The surface this nanobody covers on small ribosomal subunit protein uS9 is mostly helical, with small hydrophobic side chains and a methionine set among charged and polar residues.

Target sequence: MKPLVQTTGRRKSAIARVRFRAGEGKITVNGRTVEDYFPNDTHRMILTEPLRVAEAADRYDIDATMDGGGPTGQAGAMRLGIARGLAELDPEDRAALKQAGFLTRDARAKESKKYGLKKARKAPQYSKR

Starting nanobody: EVQLVESGGGVVQPGGSLRLSCAASGFTFSENYTYWYRQAAGIERELIASITRRGTTQYVDSVKGRFTISRDNSENTMYLQMNSLRAEDTGLYYCAATVRLSPGSRRRNFYWGQGTLVTVSS

A model of the two together, with the target as the first chain:
């Protein structure tokens, strides 16, 4: 069956290929339930963040294929893939997803600037320009 | 205009407690999904706790049993009670919310507070 949309998310060495279909909010990962694949509540909270922000927890069935990385990296990769898919399926969700930071691969660069860490061109720490 | 203003950050010893507050204007906590995030230096901002419109709470494992998210709808204020604080809890703490643009709209914005600094040190 052809998905409505297919996206990819990456985090460190983890790659998530995420497919969306109309449904009731079921999530599977590598053919297993999300609770079986990610038994840690923290990982499930991470990957479902975009669904809460878009209020889409029960709009789609999601099937993901995970390659590489550990569980934390995989949860982050899946979060990005889910966020990208939601934004593609309903462009009205993009603003909230972007504002929450779920559409960027490397959130550490933004956080570093917020703390005013070393200057990006050399090596400064916390400079208010 | 939607605004979120955190308060209650400060310096505290390991094992101590601190209560963070987030005052909201332009929306009500009881009608929206709301969250606490934190950010330590050099680390991504991380979700640590959330509360749904119906009051269901979730916590990441690193804070479960030590932190409690709550809200006071009469004051339109969300709280994070932090107990048994550890050095690794040091960072900027943000409240956040997903808020509809208008009644009945499916369009939403995500708002961040300014952050309040928590330092846990001897």
């Amino acid at each position: 069956m052809k998905p409505l949309v297919q996206t990819t998310g990456r985090r460190k060495s983890a790659i998530a290929r995420v497919r969306f279909r109309a449904g009731e909010g079921k999530i599977t990962v590598n053919g297993r339930t999300v609770e079986d694949y990610f038994p840690n509540d923290t990982h499930r909270m991470i990957l479902t963040e975009p669904l809460r922000v878009a209020e889409a927890a029960d709009r789609y069935d999601i099937d993901a294929t995970m390659d590489g990385g550990g569980p934390t990296g995989q949860a982050g990769a899946m979060r990005l893939g889910i966020a990208r898919g939601l934004a593609e399926l309903d462009p009205e969700d993009r603003a909230a997803l972007k504002q929450a930071g779920f559409l960027t691969r490397d959130a550490r660069a933004k956080e570093s600037k917020k703390y005013g860490l070393k200057k990006a061109r050399k090596a400064p720490q916390y400079s208010k320009r | 205009e939607v605004q979120l203003v955190e308060s209650g950050g400060g310096v505290v010893q390991p094992g101590g407690s601190l209560r963070l507050s987030c005052a909201a204007s332009g929306f009500t906590f009881s009608e929206n999904y709301t969250y606490w995030y934190r950010q330590a230096a050099g680390i991504e901002r991380e979700l640590i706790a959330s509360i749904t419109r119906r009051g269901t709470t979730q916590y990441v494992d690193s804070v479960k049993g030590r932190f409690t998210i709550s809200r006071d709808n009469s004051e339109n204020t969300m709280y994070l009670q932090m107990n048994s604080l550890r050095a690794e809890d040091t960072g900027l703490y943000y409240c956040a919310a997903t808020v509809r643009l208008s009644p009945g709209s499916r369009r939403r914005n995500f708002y961040w507070g300014q952050g309040t600094l928590v330092t846990v040190s001897s």

Residues are numbered sequentially along each chain, not by an antibody scheme. All structures and outcomes here are computed predictions, and real binding may differ. Each design is compared with the incumbent, the best design so far.

## Design 1: F110G

Q: The binder's Phe110, in CDR3, rests against target Val53, Ala96, Gln99 and Ala100, with a backbone hydrogen bond to Gln99. What happens with glycine there?

A: Predicted binding is weaker, and the starting design stays. The variant has no reliable placement on the target, probably because the ring that covers this largely nonpolar patch is gone.

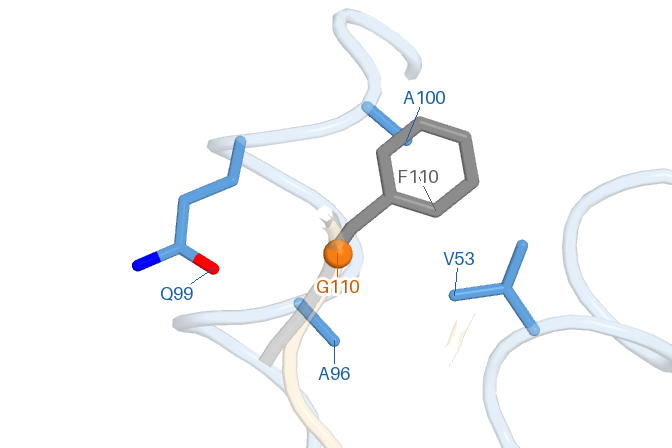
F110G overlaid on the incumbent's pose, with the old side chain gray, the new residue orange, and target Val53, Ala96, Gln99 and Ala100 blue. Each close-up shows one of several predicted models, with close polar atoms joined by dashes; the text follows the consensus of the predictions, so the two can differ.

## Design 2: R100D

Q: Arg100 in CDR3 forms a salt bridge with target Glu55. How does aspartate compare?

A: It scores below the incumbent and is dropped. Its pose is uncertain, but a negative charge facing Glu55 would likely turn attraction into repulsion.

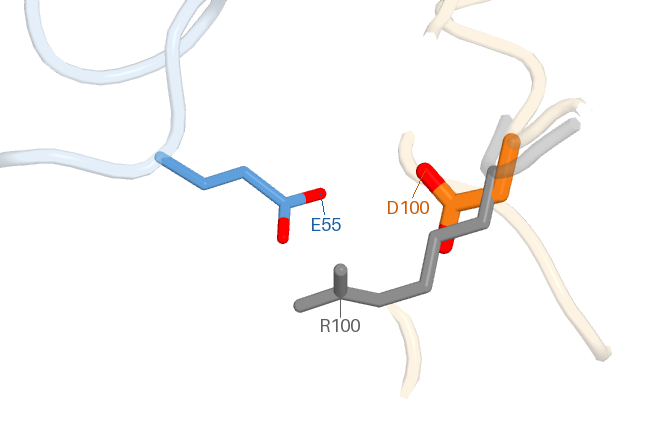
R100D beside target Glu55.

## Design 3: T98L

Q: CDR3's Thr98 sits against target Val53. What does the larger, nonpolar leucine do here?

A: The design is predicted to bind more weakly, so threonine stays. No dependable pose emerges, and one possibility is that leucine needs more room than this spot offers.

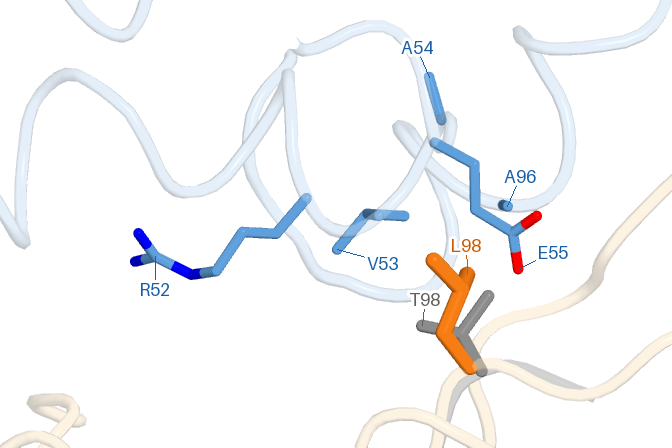
T98L overlaid on the incumbent's pose, near target Arg52, Val53, Ala54, Glu55 and Ala96.

## Design 4: R108S

Q: Arg108 in CDR3 forms salt bridges with target Glu55 and Asp93, hydrogen-bonds to the backbone of Val53 and Ala54, and leans on Ala54 and Glu55. It also lies near the target's positive Arg59. What if it becomes serine?

A: This version scores below the incumbent and is set aside. It cannot be placed with confidence, plausibly because a short, neutral side chain cannot pair with either acid.

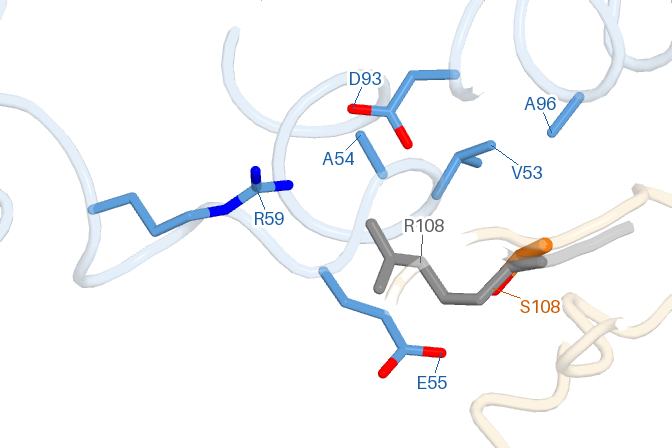
R108S with target Val53, Ala54, Glu55, Arg59 and Asp93.

## Design 5: Y33K

Q: Tyr33 in CDR1 lies against target Arg52. How does lysine fare in its place?

A: Predicted binding weakens, and the starting design remains the incumbent. The binding geometry is unresolved. An aromatic ring is probably a better neighbour for arginine than another positive charge is.

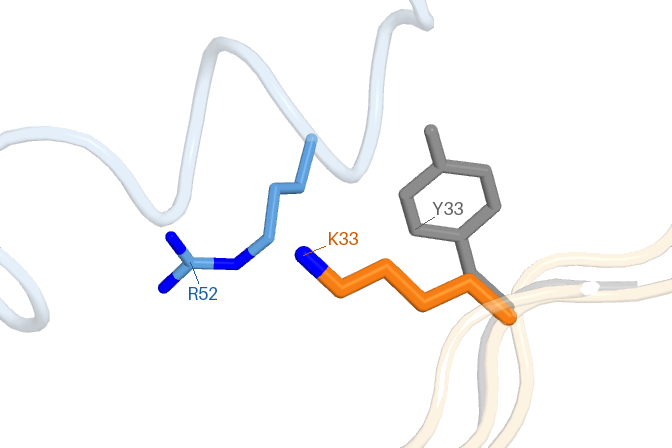
Y33K overlaid on the incumbent's pose, next to target Arg52.

## Design 6: R108K

Q: The binder's Arg108 reaches target Glu55, Asp93 and the Val53–Ala54 backbone, close to Arg59. What does lysine do in this CDR3 position?

A: It is predicted to bind far more tightly, and this design becomes the incumbent. Lys108 keeps the Asp93 salt bridge and the Ala54 contact while giving up the rest.

The pose shifts, too. Binder Glu44 gains a salt bridge to target Arg79, binder Gln58 hydrogen-bonds to target Arg52, and binder Asp61 settles against target Asp41. Asp61 loses its backbone hydrogen bond to target Thr42, and binder Thr98 eases off target Val53. The slimmer cation may let the whole nanobody seat better, with less repulsion from Arg59.

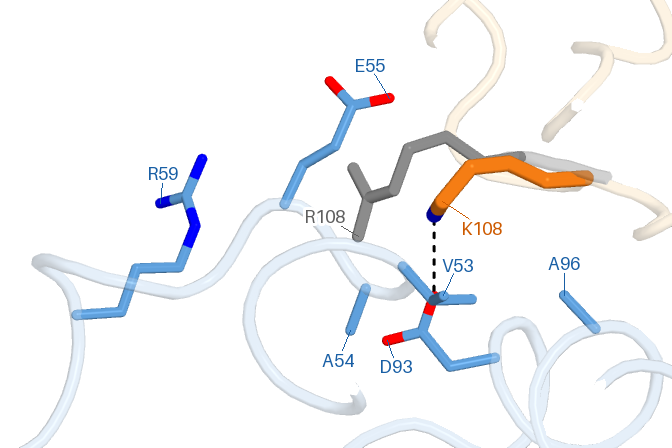
R108K with target Val53, Ala54, Glu55, Arg59 and Asp93.

## Design 7: T52S

Q: The binder's Thr52, in CDR2, has no lasting contact with the target. Does trimming it to serine matter?

A: The design scores above the incumbent, so T52S is carried forward with R108K. The pose moves, but serine makes no stable target contact either, and the contacts do not explain the gain.

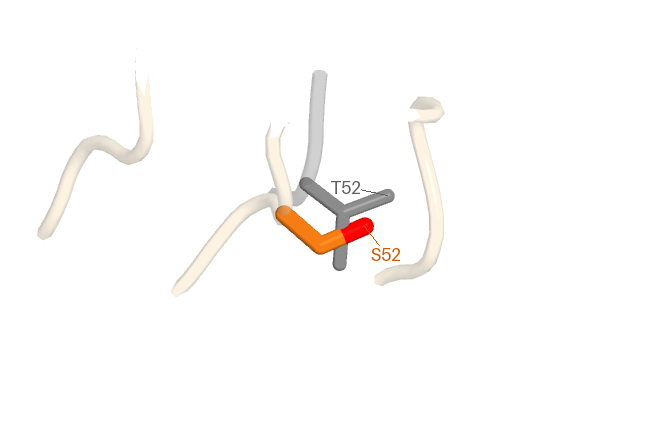
T52S, with no target residue close enough to draw.

## Design 8: N109G

Q: Asn109 in CDR3 lies against target Gln99 and hydrogen-bonds to it. What follows from a change to glycine?

A: Predicted binding is far weaker, and asparagine stays. Glycine only grazes target Ala96 and Gln99. In the shifted pose, binder Lys64 pairs with target Asp41 and binder Thr98 meets target Val53, while binder Asp61 loses a backbone hydrogen bond to Asp41. The lost grip on Gln99 and a floppier loop are likely causes.

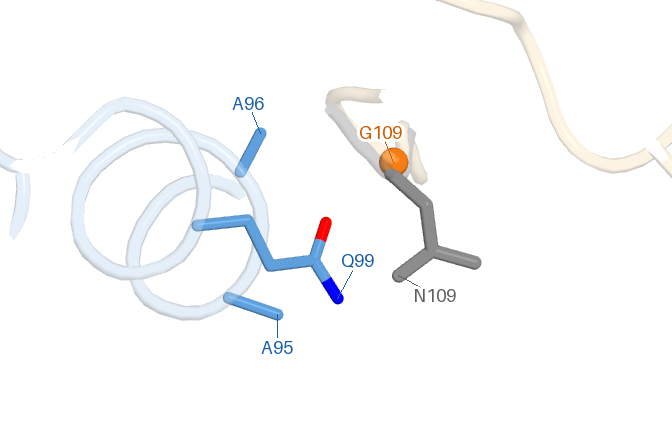
N109G near target Ala95, Ala96 and Gln99.

## Design 9: R53K

Q: Arg53 in CDR2 rests along target Glu55 and forms a salt bridge with it. How does lysine compare?

A: It scores below the incumbent and is not kept. The salt bridge survives, but the close packing does not. As the pose adjusts, binder Tyr37 loses its packing against target Glu49, binder Asp61 moves its backbone hydrogen bond from target Asp41 to Thr42, and binder Lys64 pairs with Asp41. Arginine's broad, flat tip seems to offer something beyond charge.

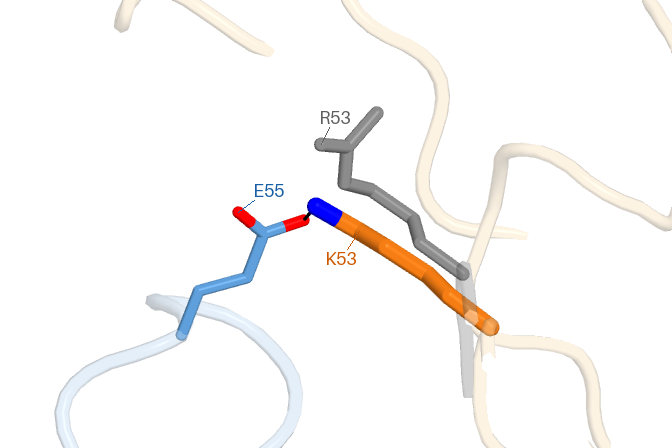
R53K beside target Glu55.

## Design 10: K108T

Q: CDR3's Lys108 touches target Ala54 and pairs with Asp93. What is the effect of threonine?

A: The design is predicted to bind far more weakly, so lysine stays. Threonine hydrogen-bonds to the backbone of target Val53 and touches Glu55, but the Asp93 salt bridge is gone. The pose shifts, rearranging contacts around target Asp41 and costing binder Glu44 its bridge to target Arg79. Together with the serine result, this suggests that the position needs a positive charge that reaches Asp93.

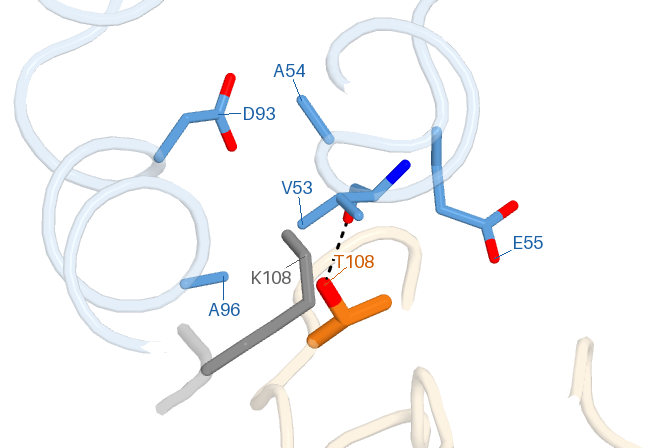
K108T with target Val53, Ala54, Glu55 and Asp93.

## Design 11: Q58M

Q: Gln58 in CDR2 contacts target Met45 and hydrogen-bonds to target Arg52. What happens with methionine?

A: This design scores far below the incumbent and is dropped. Methionine still meets Met45 but loses the bond to Arg52, which suggests that the polar contact is the more valuable one.

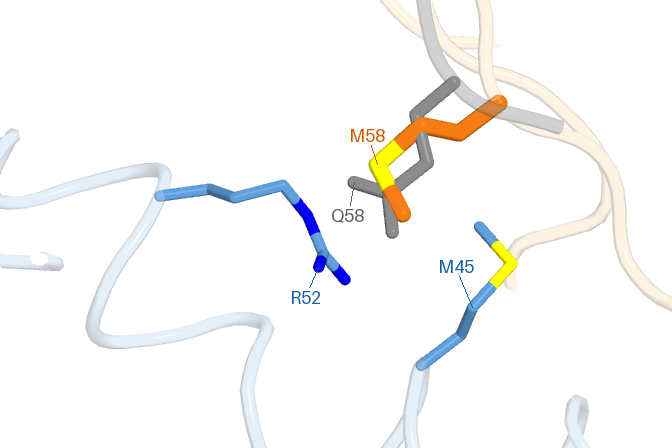
Q58M with target Met45 and Arg52.

## Design 12: T98N

Q: In the incumbent, CDR3's Thr98 only brushes target Val53. How does asparagine fare?

A: Predicted binding is much weaker, and threonine is retained. There is no trustworthy pose, and so light a contact does not explain the drop. Since leucine also loses, the small, branched threonine may fit a tight space or support the loop's shape.

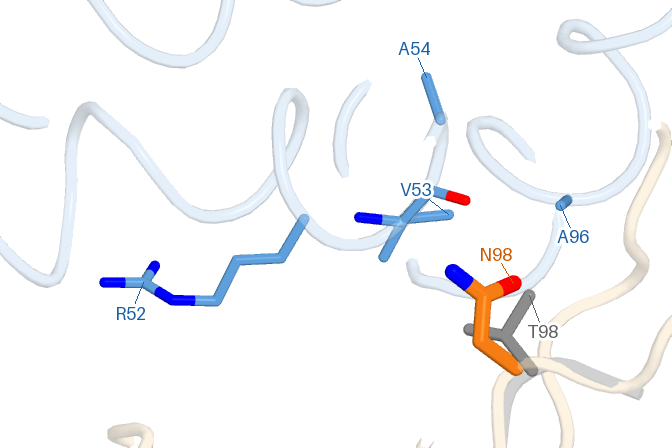
T98N overlaid on the incumbent's pose, near target Arg52, Val53, Ala54 and Ala96.

## Design 13: F110W

Q: Phe110 in CDR3 still covers target Val53, Ala96, Gln99 and Ala100. What does tryptophan's larger ring do?

A: It scores far below the incumbent, so phenylalanine stays. The variant finds no convincing seat on the target. With glycine also losing, the patch appears to suit a ring of about phenylalanine's size.

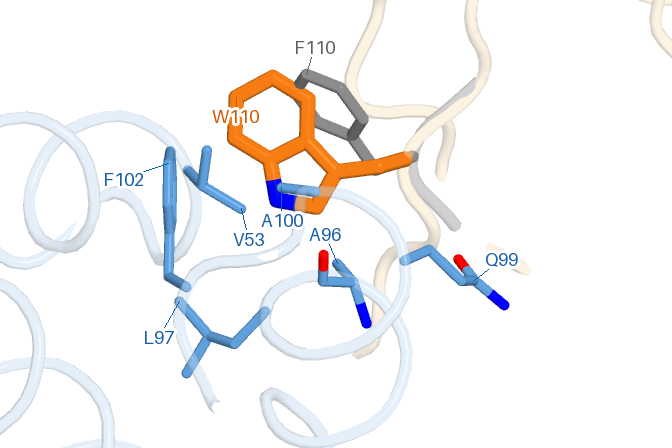
F110W overlaid on the incumbent's pose, among target Val53, Ala96, Leu97, Gln99, Ala100 and Phe102.

## Design 14: R53S

Q: CDR2's Arg53 holds target Glu55 through packing and a salt bridge. What if serine replaces it?

A: The variant is predicted to bind more weakly and is set aside. Serine makes no lasting target contact, probably because it is too short and lacks the charge. Elsewhere, binder Glu44 loses its bridge to target Arg79, and target Asp41 trades a backbone hydrogen bond from binder Asp61 for a salt bridge with binder Lys64.

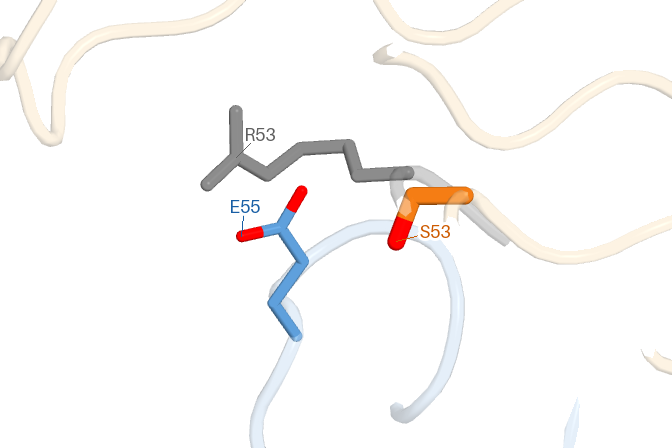
R53S beside target Glu55.

## Design 15: Q58E

Q: CDR2's Gln58 lies against target Met45 and hydrogen-bonds to target Arg52. What happens with glutamate?

A: Predicted binding is stronger, and this design becomes the incumbent. Glu58 gives up the Met45 contact and forms a salt bridge with Arg52. Glutamate has nearly the shape of glutamine, so the added charge is the likely reason.

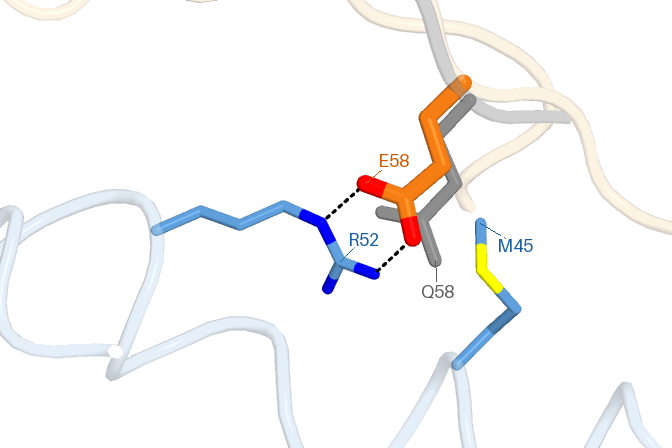
Q58E with target Met45 and Arg52.

## What this target wants

The best design overall is T52S/Q58E/R108K. It scores far above the start, and its interface is predicted with confidence.

Final sequence: EVQLVESGGGVVQPGGSLRLSCAASGFTFSENYTYWYRQAAGIERELIASISRRGTTEYVDSVKGRFTISRDNSENTMYLQMNSLRAEDTGLYYCAATVRLSPGSRRKNFYWGQGTLVTVSS

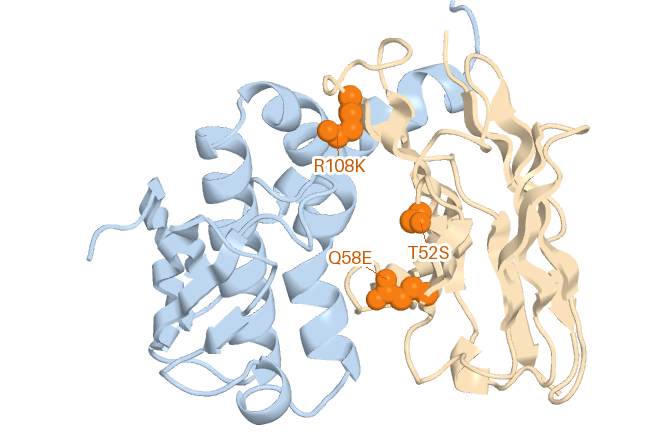
The final complex, with the target pale blue, the binder pale orange and the T52S/Q58E/R108K side chains as orange spheres.

The predictions favor matched charges in particular shapes. On the binder, Arg53 and Arg100 face target Glu55, Lys108 reaches target Asp93, and Glu58 pairs with target Arg52, which also has the ring of binder Tyr33 against it. Arginine and lysine are not interchangeable: binder position 53 prefers arginine, while 108 strongly prefers lysine.

Around target Val53, Ala96, Gln99 and Ala100, the predictions favor a close fit from CDR3, with phenylalanine at 110, a hydrogen-bonding asparagine at 109 and a compact threonine at 98. Serine is preferred to threonine at binder position 52, for reasons that remain unclear.

They disfavor placing an acid opposite target Glu55 or a lysine against target Arg52. They also count against short, neutral side chains at binder positions 53 and 108, methionine at 58, glycine at 109 or 110, and extra bulk at 98 or 110.